The target is an XRE family transcriptional regulator from Burkholderia.

Target sequence: MTPFSNALVYYRKRAGLSQTNVAKQLGVAIQYLWKLERAIKPPPSTEQIERIAAVLGMTEADIASLLEAALDSQRRVRLPDDLHSDTLRLINRLVRASTRLNVDEVTMLDELVTRLDR

Starting minibinder: NSVDERLTAKAQALAVLIAQNGLHEFAAEVFRESLIFLADRRQEAKDEGKTPGEIDAFVESYVNGFLQEAYEEFLRRLQ

Computed backbone of the complex, before any changes:
């Protein structure tokens, strides 16, 4: 599961729509939507996310939340070219340690990052 | 004897075929995903208030489509 797949399930169920109904309205195979909700497929393009959101009757705030969840679901991330050496080192060390983080450690790190966004 | 038993047997036969061709991870994925997809289609049809016969027809149609797609992907991986 990913932030995107969890959010997609949430918004679809909130809309009271079945996977088959949503897939029909989008003109896609039911397997496509099912795979997105199971995180078998990565988040689609912004354009496709907006089409899904229109079918689900989502507000602008909801769409922004879903787009952020898609961003947070990327498996491959290109690092900025001009990171400070210490920041680059930290990111690489965190990636290597990531599978050993517990829930409390993830929460603490997320809180630090959130304060950067103010 | 039930629709779910027949579809599970089809999914298993496909997974065995895929595994016999050395695609062991893909075989496991196809089998596991087929069973979950079947369960999700059955629950969806129940939630929509379909009769037992309508539920069985709905599930059989969509799961057969899922297995056909998986078979076509298997063929692509062999090439």

All structures and outcomes here were predicted by computer, and none has been tested at the bench.

## Mutant 1: R41H

R41, on the binder's second helix, hydrogen-bonded to target Q19 and lay against target I30. Swapping it for histidine reduced predicted binding. H41 kept both contacts and reached target W34, but binder E44 lost a hydrogen bond to target T20, which may account for the cost.

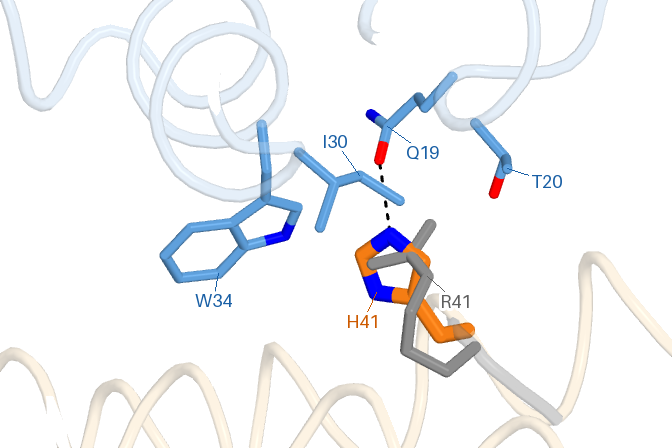
R41H, with the old side chain gray, the new one orange, and target Q19, T20, I30 and W34 blue. Only one of the repeated predictions is pictured each time, with dashes for its possible hydrogen bonds; the discussion ignores those that don't recur across predictions.

## Mutant 2: I36W and F37W

Two binder neighbors became tryptophan: I36, which touched target W34 and R38, and F37, which covered target I30, Q31 and W34. The mutant was predicted to bind far more weakly. It had no reliable docking position, perhaps because the indoles crowded the surface, though neither swap can be blamed alone.

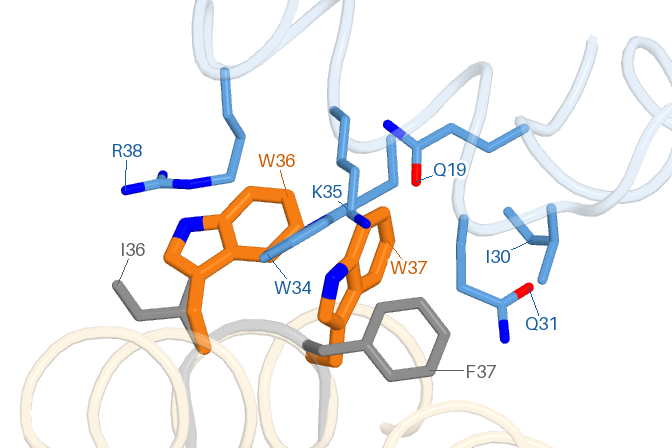
I36W and F37W overlaid on the parent's pose, near target I30, Q31, W34 and R38.

## Mutant 3: F37Y and F66V

F37Y was paired with F66V on the binder's third helix; both phenylalanines had rested against target Q31 and W34. Predicted binding fell sharply, and no convincing complex emerged. Adding a hydroxyl to one ring while removing the other probably disrupted their shared nonpolar patch.

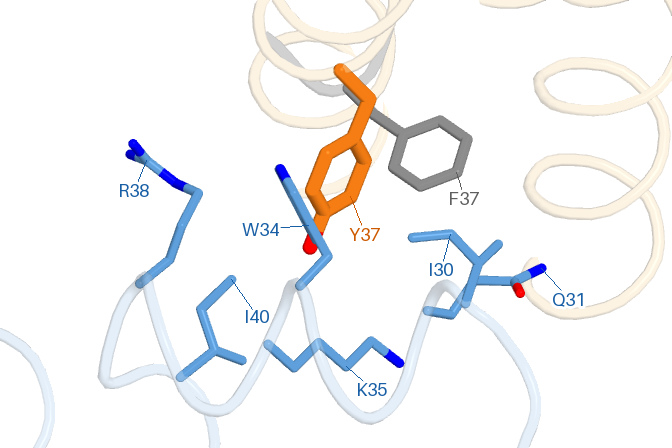
F37Y superimposed on the parent's pose, with target I30, Q31, W34 and K35.

## Mutant 4: E44N and Y62E

Binder E44, changed here to asparagine, touched target S18 and hydrogen-bonded to the side chain and backbone of target T20. Binder Y62, changed to glutamate, leaned on target I30. Together the swaps greatly reduced predicted binding and left the binder's placement uncertain. Either removing the first charge or putting a new one beside isoleucine could be responsible.

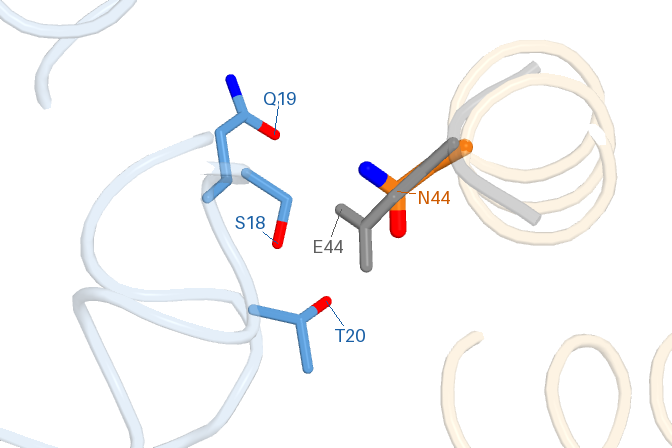
E44N beside target S18, Q19 and T20.

## Mutant 5: E44N

E44N alone altered the binder's contact with target S18 and T20. This too was predicted to bind far more weakly, with no dependable pose, so the previous loss did not require Y62E. Target Q19 and T20 begin a helix, where exposed backbone NH groups generally welcome a negative charge, and a neutral amide is probably a poor substitute.

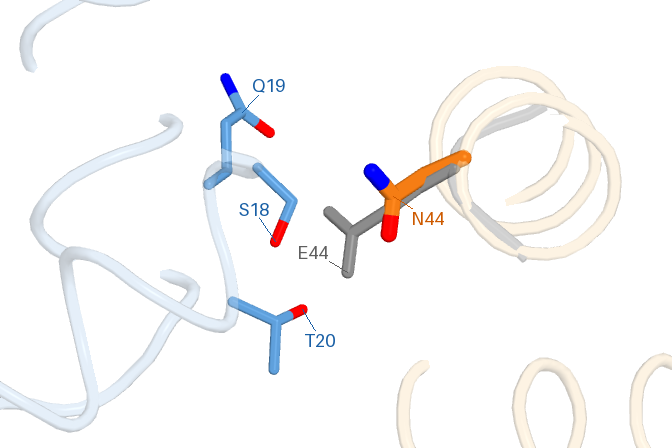
E44N placed on the parent's pose, by target S18, Q19 and T20.

## Mutant 6: D40M

Methionine replaced binder D40, which sat against target W34 and hydrogen-bonded to it. Predicted binding was much reduced, and the binder could not be placed with confidence. The likely problem was trading a short, strong acceptor for the indole NH for a longer, nonpolar chain.

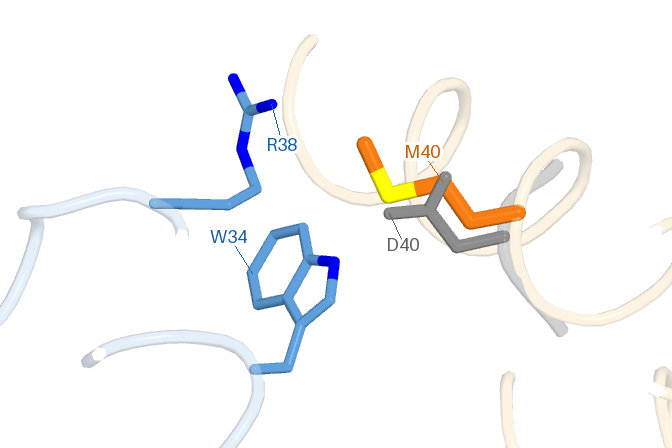
D40M overlaid on the parent's pose, with target W34 and R38.

## Mutant 7: Y62Q

Binder Y62, the third-helix ring against target I30, became glutamine. Predicted binding improved, and this mutant became the parent. Q62 still touched I30, so that contact needed no ring. Binder D40 gained a salt bridge to target R38, and binder E44 added hydrogen bonds to target S18 and the Q19 backbone, although binder E69 lost its salt bridge to target K35. The slimmer side chain may have let the second helix settle better.

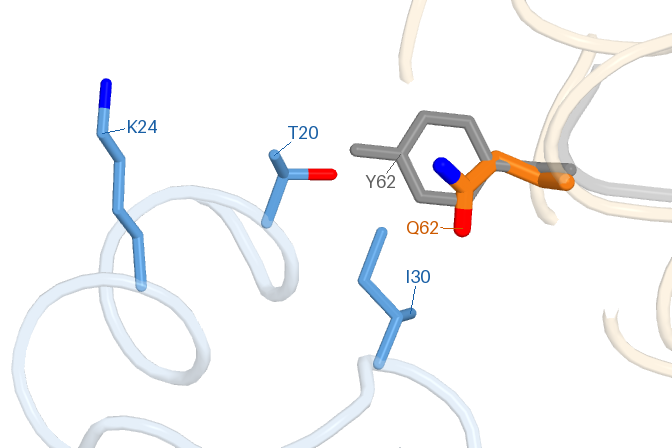
Y62Q with target T20, K24 and I30.

## Mutant 8: E44D

Binder E44, now hydrogen-bonded to target S18, Q19 and T20, was shortened to aspartate. Predicted binding was essentially unchanged, and the parent stayed. D44 only grazed Q19 and T20, while binder E69 regained target K35 and binder D40 lost its bridge to target R38. Set beside asparagine, this suggests that charge mattered more than the exact hydrogen bonds.

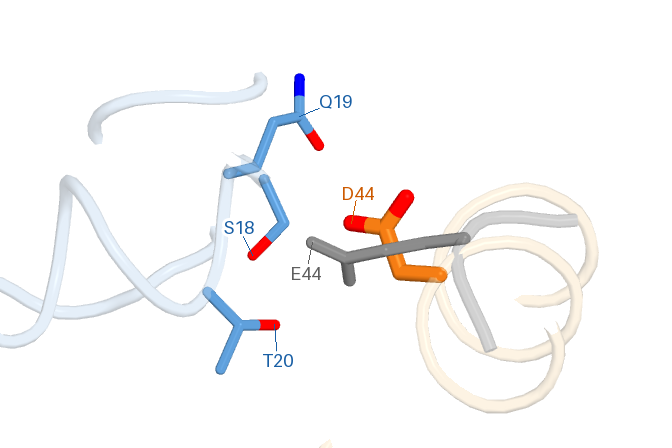
E44D next to target S18, Q19 and T20.

## Mutant 9: R41H and E48T

R41H was combined with E48T in the loop after the binder's second helix. R41 had contacted target Q19 and I30, and E48 had hydrogen-bonded to target S18. The pair was predicted to bind much more weakly. H41 held Q19 but left I30, T48 made no lasting contact, and binder E44 exchanged its hold on target S18 and Q19 for a salt bridge to target R12. As in mutant 1, histidine may have unsettled the nearby acid.

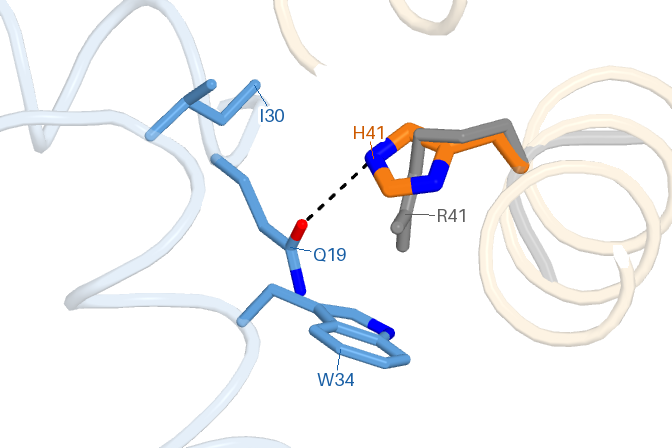
R41H near target Q19, I30 and W34, with the parent binder laid onto the new pose.

## Mutant 10: E44Q

Glutamine kept the length of binder E44 but removed the charge facing target S18, Q19 and T20. Predicted binding dropped steeply, leaving no trustworthy pose. With both amides failing where both acids served, the carboxylate looked like the essential feature.

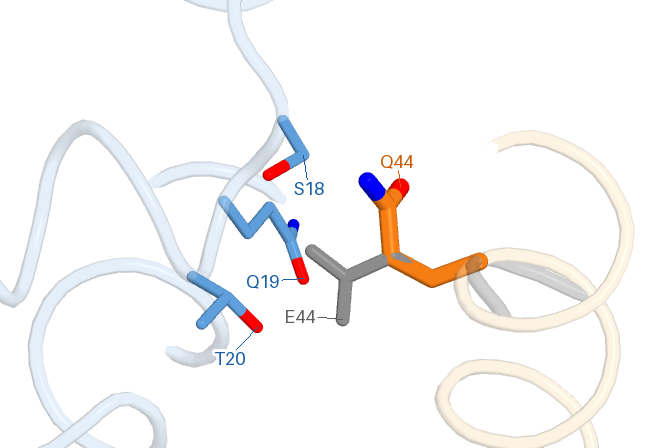
E44Q superimposed on the parent's pose, beside target S18, Q19 and T20.

## Mutant 11: N64Q

N64, on the binder's third helix, had no persistent contact with the target. Lengthening it to glutamine left predicted binding about the same, and the swap was not kept. Q64 found no partner either, which presumably explains the indifference.

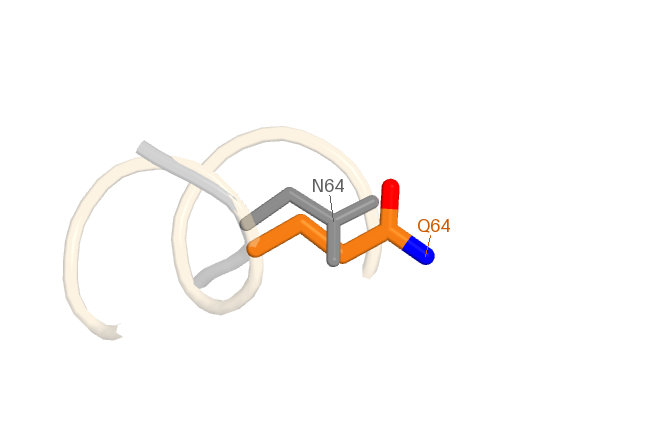
N64Q, with no target residue near enough to draw.

## Mutant 12: E48T

This time the only swap was threonine for binder E48, the loop residue hydrogen-bonded to target S18. The mutant was predicted to bind more tightly and was carried forward. T48 did not engage the target and binder E44 also lost its hydrogen bond to S18, while binder E69 recovered its salt bridge to target K35. These contacts do not clearly explain the gain, but the outcome points to R41H, alone or in combination, as the trouble in mutant 9.

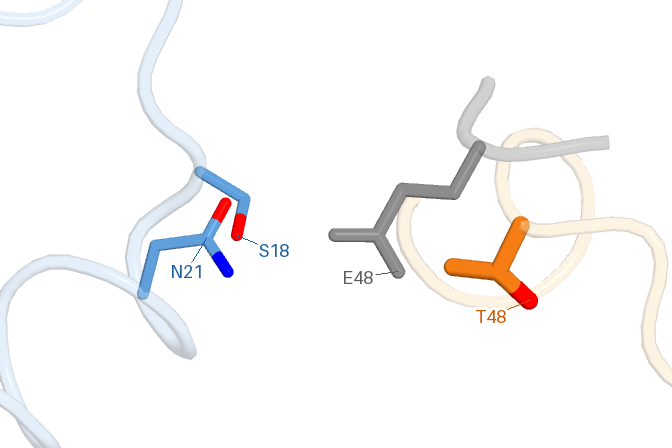
E48T with target S18 and N21.

## Mutant 13: F37M

Binder F37, lying against target Q31 and W34 in this parent, was swapped for methionine. A large loss of predicted binding followed, with no well-defined complex. Hydrophobicity alone was apparently insufficient, and a flexible chain may lack the flat face this patch needs.

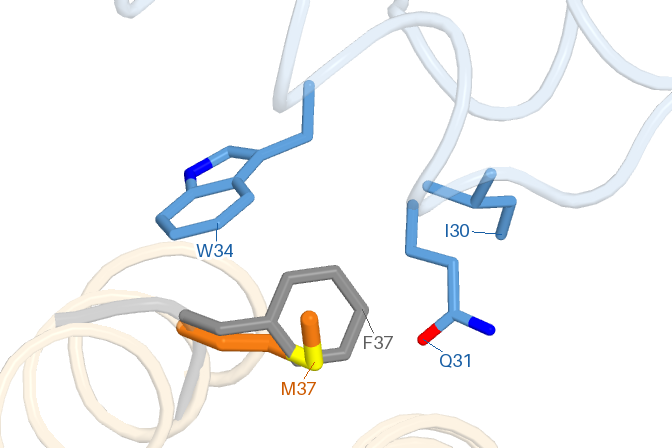
F37M placed on the parent's pose, against target I30, Q31 and W34.

## Mutant 14: F37Y

Tyrosine added a hydroxyl to the same binder ring over target Q31 and W34. Predicted binding was reduced. Y37 touched target I30 and W34 and hydrogen-bonded to target Q19, but the binder shifted, and its R41 lost the bond to Q19. The hydroxyl may have competed for a partner that was already well served.

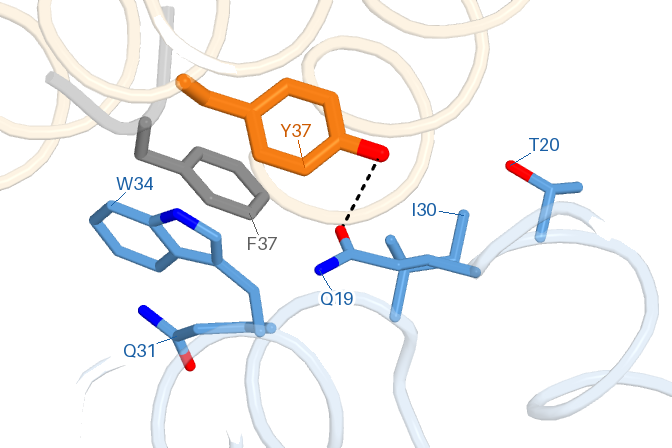
F37Y among target Q19, T20, I30, Q31 and W34.

## Mutant 15: D40G

Glycine removed the side chain of binder D40, which hydrogen-bonded to target W34 and paired with target R38. The mutant was predicted to bind more weakly. G40 had no stable contact, and binder E33 and F66 also came away from W34. Like methionine, glycine cannot supply the acid's interactions; the loss may have been milder because it adds no bulk and E33 took over the bridge to R38.

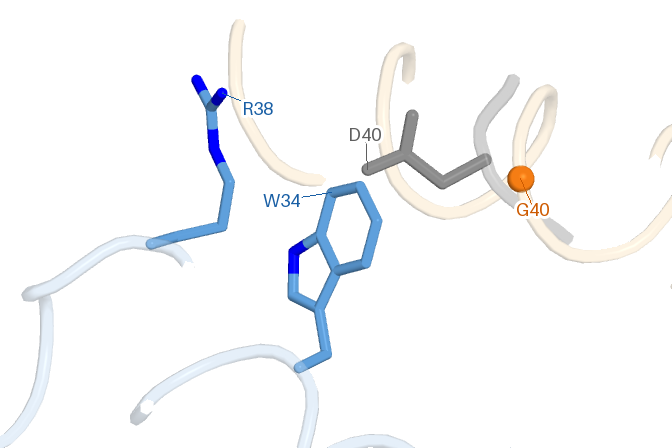
D40G opposite target W34 and R38.

## Mutant 16: E44D and F58Q

E44D returned alongside F58Q on the binder's third helix. E44 had held target S18, Q19 and T20, while F58 touched target I30. Predicted binding improved, making this the new parent. D44 now kept the hydrogen bonds to the Q19 and T20 backbone and the T20 side chain. Q58 only brushed T20, binder Q62 gained a hydrogen bond to it, and binder F37 regained I30. Removing the ring may have let the shorter acid approach, but neither swap was tried alone on this parent.

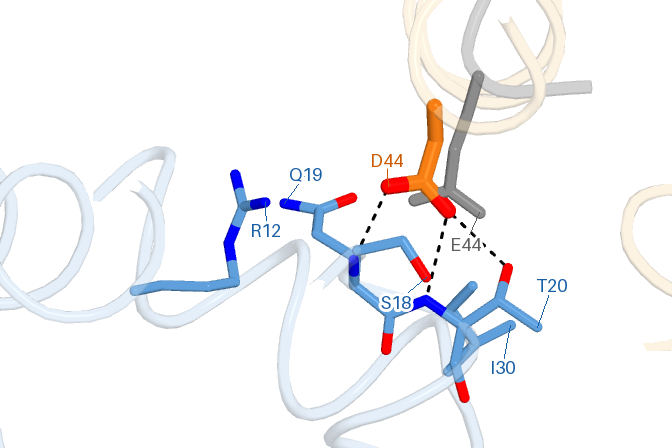
E44D with target R12, S18, Q19, T20 and I30.

## Mutant 17: I36L

Leucine replaced binder I36, which flanked target W34. There was no appreciable change in predicted binding, so isoleucine stayed. L36 kept W34 and also reached target R38, suggesting that either aliphatic shape fits.

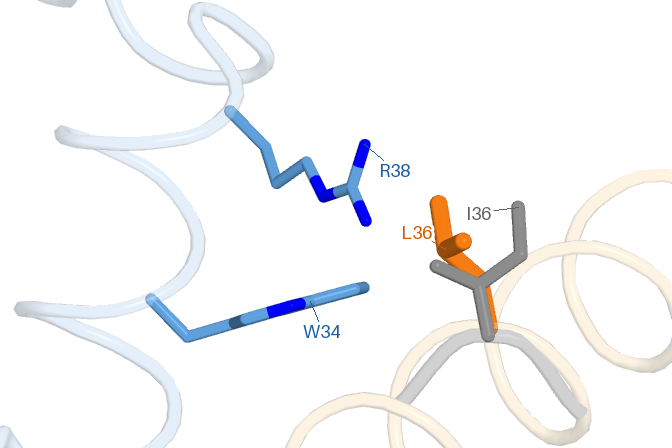
I36L alongside target W34 and R38.

## Mutant 18: R41Q and Q62K

R41Q and Q62K changed two binder residues that touched target I30 and hydrogen-bonded to target Q19 and T20, respectively. The mutant was predicted to bind far more weakly. No reliable pose remained to explain why; glutamine may lack arginine's reach, or lysine's charge may sit badly by I30.

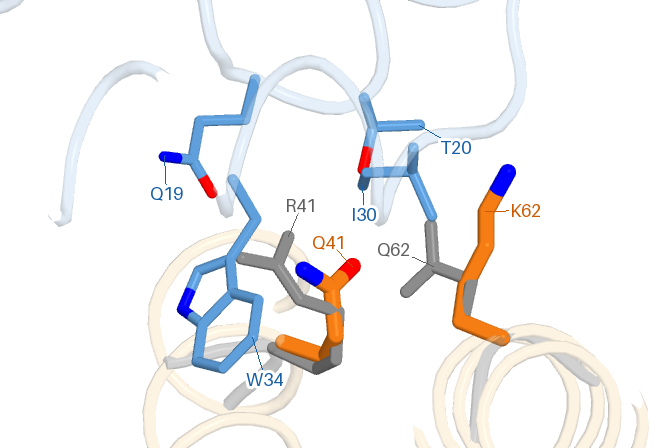
R41Q and Q62K overlaid on the parent's pose, with target Q19, T20, I30 and W34.

## What the target wants

The best design was mutant 16, carrying E44D, E48T, F58Q and Y62Q, and it was predicted to bind far more tightly than the start.

Final sequence: NSVDERLTAKAQALAVLIAQNGLHEFAAEVFRESLIFLADRRQDAKDTGKTPGEIDAQVESQVNGFLQEAYEEFLRRLQ

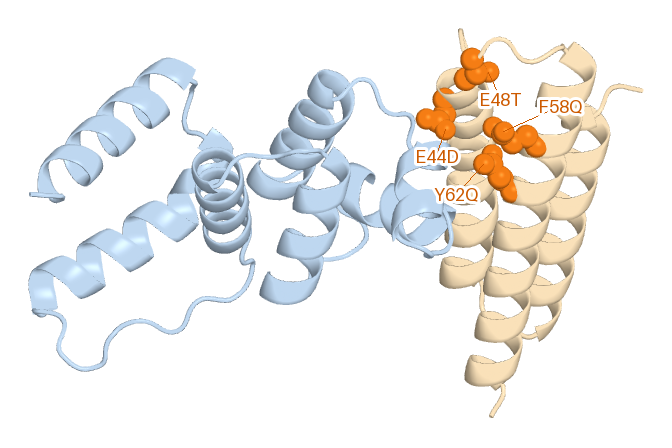
The final complex, with the target pale blue, the binder pale orange, and side chains changed from the start as orange spheres.

The predictions favor a binder whose second helix presents phenylalanine at 37 to target I30, Q31 and W34, with an acid for each of two polar sites. Aspartate at 40 suits target W34 and R38, and aspartate or glutamate at 44 suits the helix start at target Q19 and T20. Arginine is preferred at binder position 41, spanning target Q19 and I30, while isoleucine or leucine serves at 36.

On the binder's third helix, they favor glutamine over tyrosine at 62, with glutamine at 58 supported only together with D44. In the final model, binder F66 and E33 also flanked target W34, and binder E69 engaged target Q31 and K35. Binder position 48 did better as threonine, without needing a target contact.

The predictions argue against neutral amides at 44, losing the acid at 40, histidine at 41, and methionine or tyrosine at 37. I36W, F37W, F66V, R41Q, and charged residues at 62 appeared only in double mutants with poor predicted binding, so their individual costs remain unknown.